# A minibinder for the CUB domain of NAS-39

The binder covers a patch of loops on the CUB domain of the Caenorhabditis elegans zinc metalloproteinase NAS-39. This surface is rich in acidic side chains, with a methionine, an alanine and a tyrosine among them. The binder has 78 residues and meets the loops with two helices.

Target sequence: CGGYLKASNGSISSPNFPEMYPNSKTCIWEIEAPDGYHIFLNFTKFNVEGMKTECAYDYVKIGDSEKLCGEYHEALLFTTPRNRVRIEFSSDSSVERDGFFANFIAD

Starting binder: SLLEKELEENRKMRSIILTPLQNIWKQIFKIAKELGIENDDNVKTSLKALYNQIADMENIFDIIEFTLKELIKAAQSQ

All structures and outcomes here come from computation, and none has been measured. Each variant is built on, and compared with, the reference: the best design up to that point, initially the starting binder.

## I63→L/I64→T

This variant scores above the starting design. On helix 2, leucine rests against target H73 as isoleucine did, while position 64 makes no lasting target contact in either form. These contacts do not explain the gain. Both replacements enter the reference.

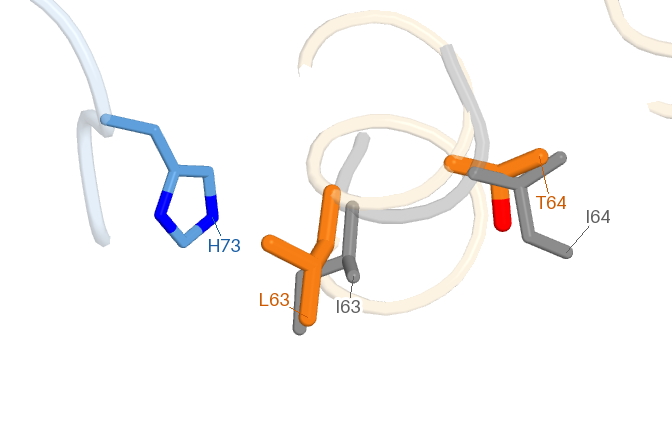
I63→L/I64→T near target H73, with old side chains in gray, new ones in orange and target residues in blue. These views use one predicted model apiece and draw its polar contacts as dashes; the discussion ignores those that don't recur across predictions.

## W25→T/K26→R/Y51→V

The variant ranks far lower, and no reliable bound arrangement emerges. In the reference, binder W25 covers target A56 and Y57, and binder K26 hydrogen-bonds to target T53. Binder Y51 lies along the same loop, hydrogen-bonding to the backbone of target M51, E54 and A56. Threonine and valine probably cannot fill the space of the aromatic rings, and valine has no hydroxyl to offer.

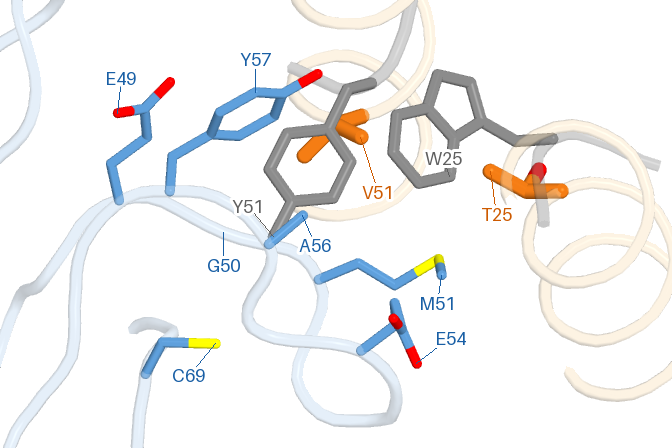
Y51→V and W25→T beside target M51, E54, A56 and Y57.

## K48→R/A55→M/L63→N

These replacements are predicted to weaken binding greatly. Arginine keeps the lysine's salt bridges to target E49 and D92 but loses its hydrogen bond to the target S94 backbone. Methionine touches target E49 and G50, where alanine touched G50 and M51, and asparagine hydrogen-bonds to target H73. Contacts on helix 1 also shift, so the longer side chains may be changing how the binder sits.

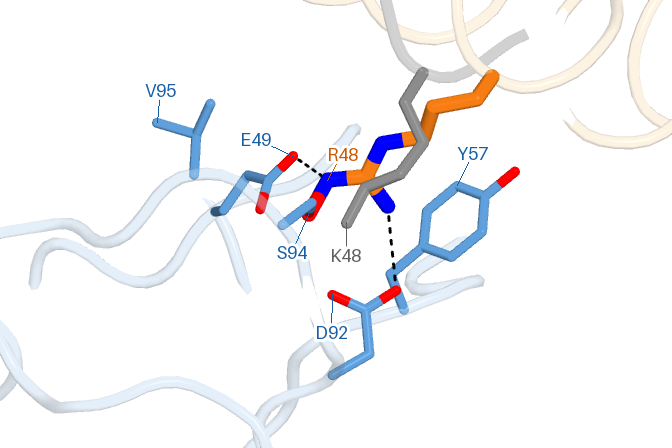
K48→R among target E49, Y57, D92 and S94.

## E58→W/N59→G/F66→N

This combination scores far below the reference. Tryptophan only grazes target K52, losing the glutamate's backbone hydrogen bond there and its contact with target M51. Glycine gives up hydrogen bonds to target E71 and H73, and asparagine leaves target H73 and E74, where phenylalanine rested. This end of helix 2 plausibly loses much of its hold.

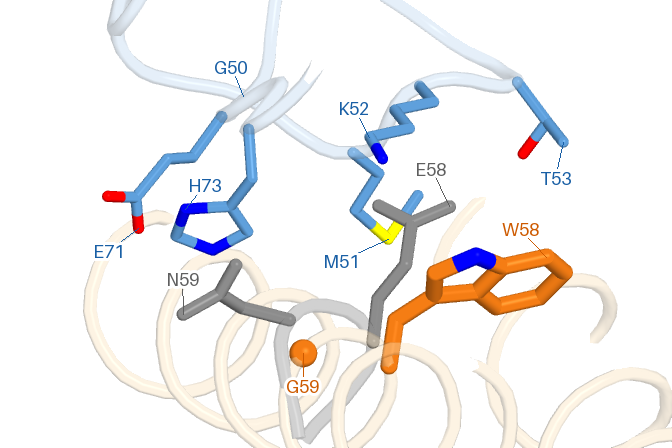
E58→W and N59→G facing target M51, K52, E71 and H73.

## K26→I/F29→A/E58→Q

Together these are predicted to strengthen binding. Isoleucine stays against target M51 and E54 without the lysine's hydrogen bond to T53, and alanine gives up the phenylalanine's contact with target A56. Glutamine keeps the backbone hydrogen bond to target K52 and adds one to G50.

Unlike glutamate, glutamine can donate to a backbone carbonyl, and it brings no negative charge to this acidic surface. That may help, though its share cannot be separated. The gain comes despite lost salt bridges from binder K44 to target D92 and binder K48 to target E49. All three replacements join the reference.

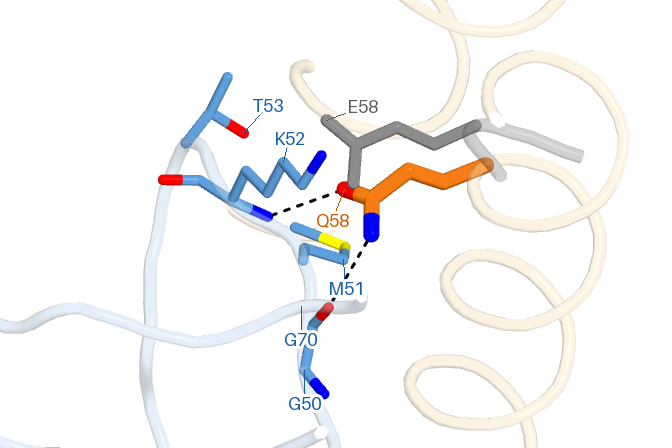
E58→Q alongside target G50, M51 and K52.

## W25→F/Y51→N/Q58→E

The result ranks far lower. Phenylalanine reaches target M51 but no longer A56 or Y57. Asparagine touches only target Y57, without the tyrosine's backbone hydrogen bonds, and glutamate loses target G50 and M51. The likely cost is a looser grip on this whole loop.

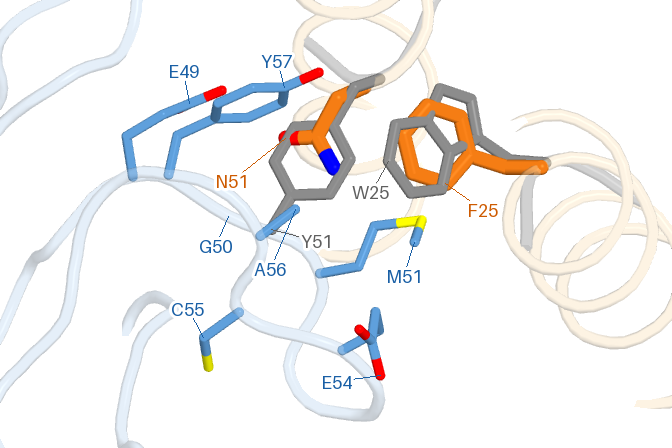
Y51→N and W25→F around target M51, E54, A56 and Y57.

## I26→V/A55→R

This pair scores below the reference. The shorter valine keeps target E54 but loses M51. Arginine extends from the alanine's place beside target G50 to form a salt bridge with E49, which also brings it near the positive target R97. Repulsion, crowding or the lost methionine contact may outweigh the new bridge.

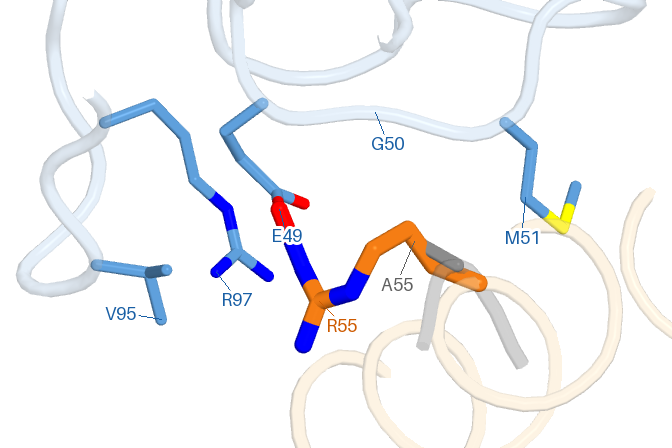
A55→R near target E49, G50 and R97.

## Q22→M/W25→F

Predicted binding weakens sharply with these helix 1 replacements. Methionine touches target M51 as glutamine did, while phenylalanine again misses target A56 and Y57. Binder I26 also loses target E54. Tryptophan's larger ring seems needed to span the patch, although Q22→M may contribute.

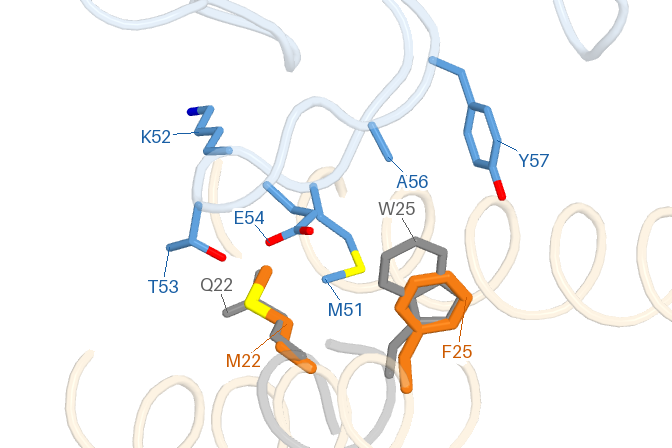
W25→F and Q22→M by target M51, A56 and Y57.

## N52→M/F66→L

The variant ranks lower. Asparagine sat against target V95, whereas methionine only brushes target E49 and S94. Leucine keeps the phenylalanine's contact with target H73, and binder W25 slips off target M51. Methionine may be a poor match for this largely polar corner.

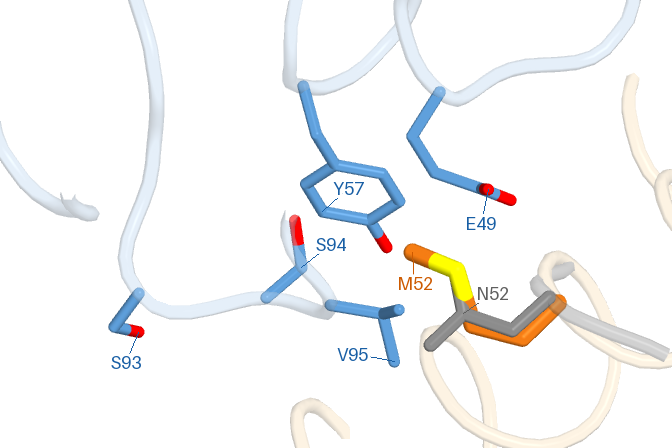
N52→M beside target E49, S94 and V95.

## I26→R/L47→Q

These replacements are predicted to weaken binding. Arginine hydrogen-bonds to target T53 and forms a salt bridge with E54, but lacks the isoleucine's contact with M51. Position 47 stays at the fringe of target Y57 either way, and binder W25 loses that tyrosine. Exposed polar bonds compete with water and may not repay lost nonpolar contact.

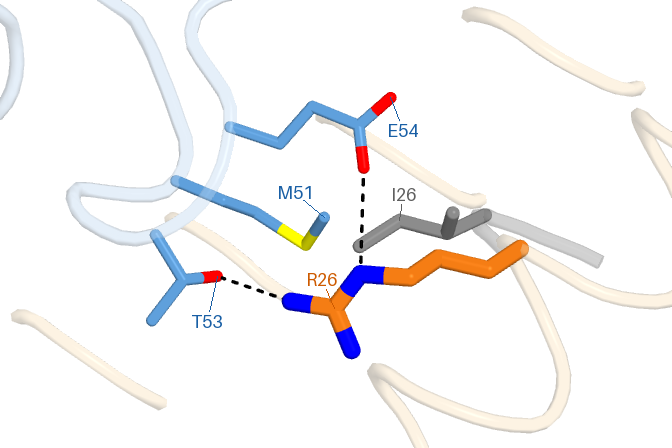
I26→R next to target M51, T53 and E54.

## K48→R/F66→D

This variant falls far below the reference in score. Arginine stays against target Y57, adds S94, and trades the lysine's backbone hydrogen bond to target D92 for a salt bridge. Aspartate scarcely reaches target H73. Losing the ring while placing a negative charge near an acidic surface is a plausible cost, though arginine may share the blame.

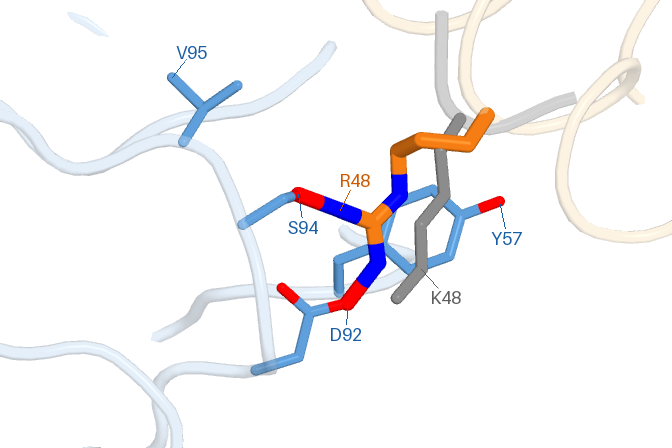
K48→R with target Y57, D92 and S94.

## A55→L/F66→T

The pair ranks much lower. Leucine adds target E49 to the alanine's contact with G50, while threonine hardly meets target H73. Binder N52 loses target V95, and binder D56 loses its salt bridge to target R97. The extra bulk at position 55 may displace these neighbours.

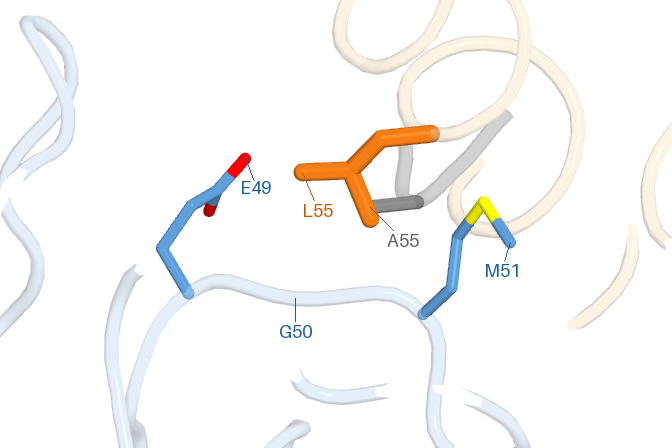
A55→L against target E49, G50 and M51.

## I26→Y/F66→T

Here the score is below the reference. Tyrosine finds no stable contact, giving up the isoleucine's hold on target M51 and E54, while threonine still touches target H73. F66→T accompanied a larger drop with A55→L, which suggests that leucine at 55 is costlier than tyrosine at 26.

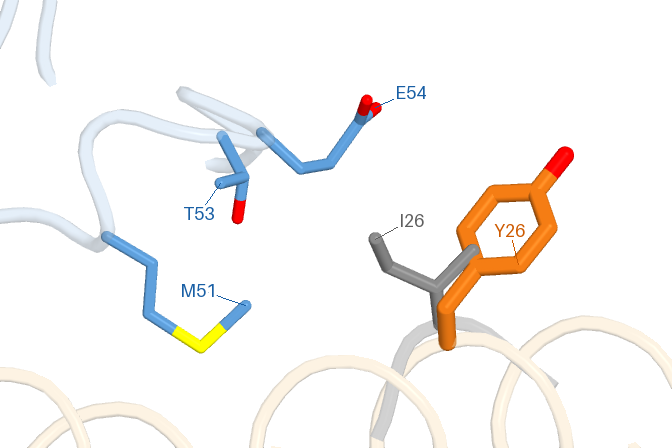
I26→Y near target M51, T53 and E54.

## K48→R/A55→S/Q58→N

A large weakening of binding is predicted. Arginine again swaps the backbone hydrogen bond to target D92 for a salt bridge, and serine adds hydrogen bonds to target E49 and the G50 backbone. Asparagine touches target K52 but loses M51 and the glutamine's backbone bonds to G50 and K52. It is probably too short, and the new polar contacts do not rescue the variant.

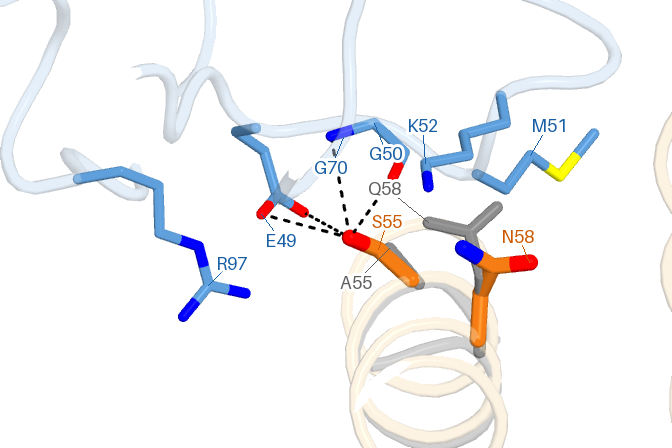
A55→S and Q58→N along target E49, G50, M51 and K52.

## N52→F/I54→M

This variant ranks below the reference. Phenylalanine keeps target V95 and adds E49 and Y57, while methionine touches target M51 as isoleucine did. However, binder W25 loses target M51 and Y57, and binder K48 loses its bond to the target D92 backbone. The new side chains may gain contact at the expense of established ones.

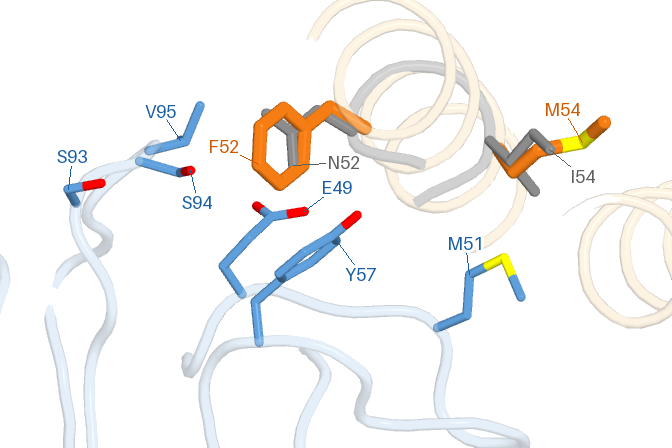
N52→F and I54→M among target E49, M51, Y57 and V95.

## L47→Y/N52→F/N59→K

These replacements score far below the reference. Tyrosine, like leucine, only skims target Y57. Phenylalanine adds target E49 and S93 to V95, and binder K48 again loses its backbone bond to target D92. Asparagine 59 lightly touched target E71 and R97, whereas lysine puts a positive charge near R97, and repulsion may deepen the loss.

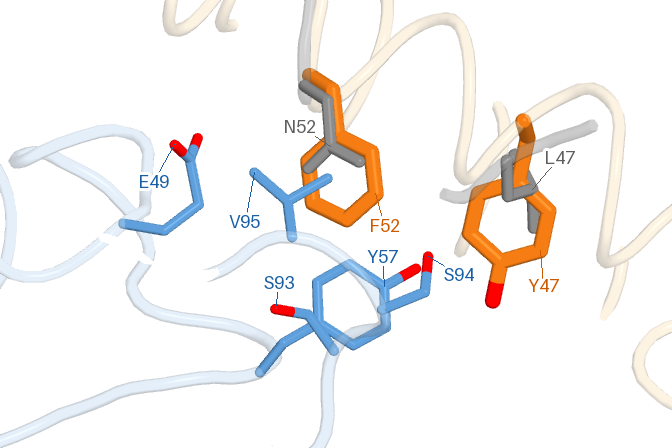
N52→F and L47→Y near target E49, Y57, S93 and V95.

## The resulting design

The best design carries K26→I/F29→A/E58→Q/I63→L/I64→T. It ranks far higher than the start, and its interface is predicted with confidence.

Final binder: SLLEKELEENRKMRSIILTPLQNIWIQIAKIAKELGIENDDNVKTSLKALYNQIADMQNIFDLTEFTLKELIKAAQSQ

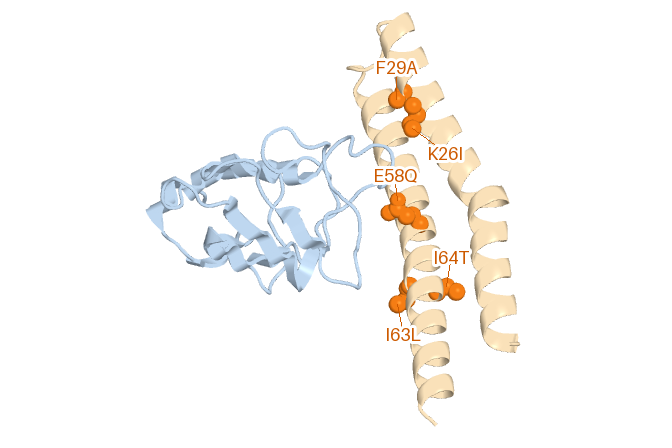
The whole final complex, with the target in pale blue, the binder in pale orange and side chains that differ from the start as orange spheres.

## What the target favors

No replacement is tested alone, so these preferences are inferred. The predictions favor large aromatics, binder W25 and Y51, over target M51, A56 and Y57, with the tyrosine hydrogen-bonding to the loop backbone. Binder Q22, I26 and I54 surround target M51, and position 26 appears to suit a medium-sized nonpolar side chain. Position 58 favors glutamine, a neutral amide long enough to reach the backbone of target G50 and K52.

Around this core, the predictions favor keeping binder A55 small and nonpolar against target G50, K48 by target Y57 and D92, N52 by target V95, and F66 on target H73. Binder D56 and D62 form salt bridges with target R97 and K52, though neither is varied.

They argue against shrinking the aromatics, adding bulk at 52 or 55, using arginine at 48, and placing positive charge near target R97. Extra salt bridges and hydrogen bonds are no guarantee of better predicted binding, especially when the grip on the target M51 loop loosens.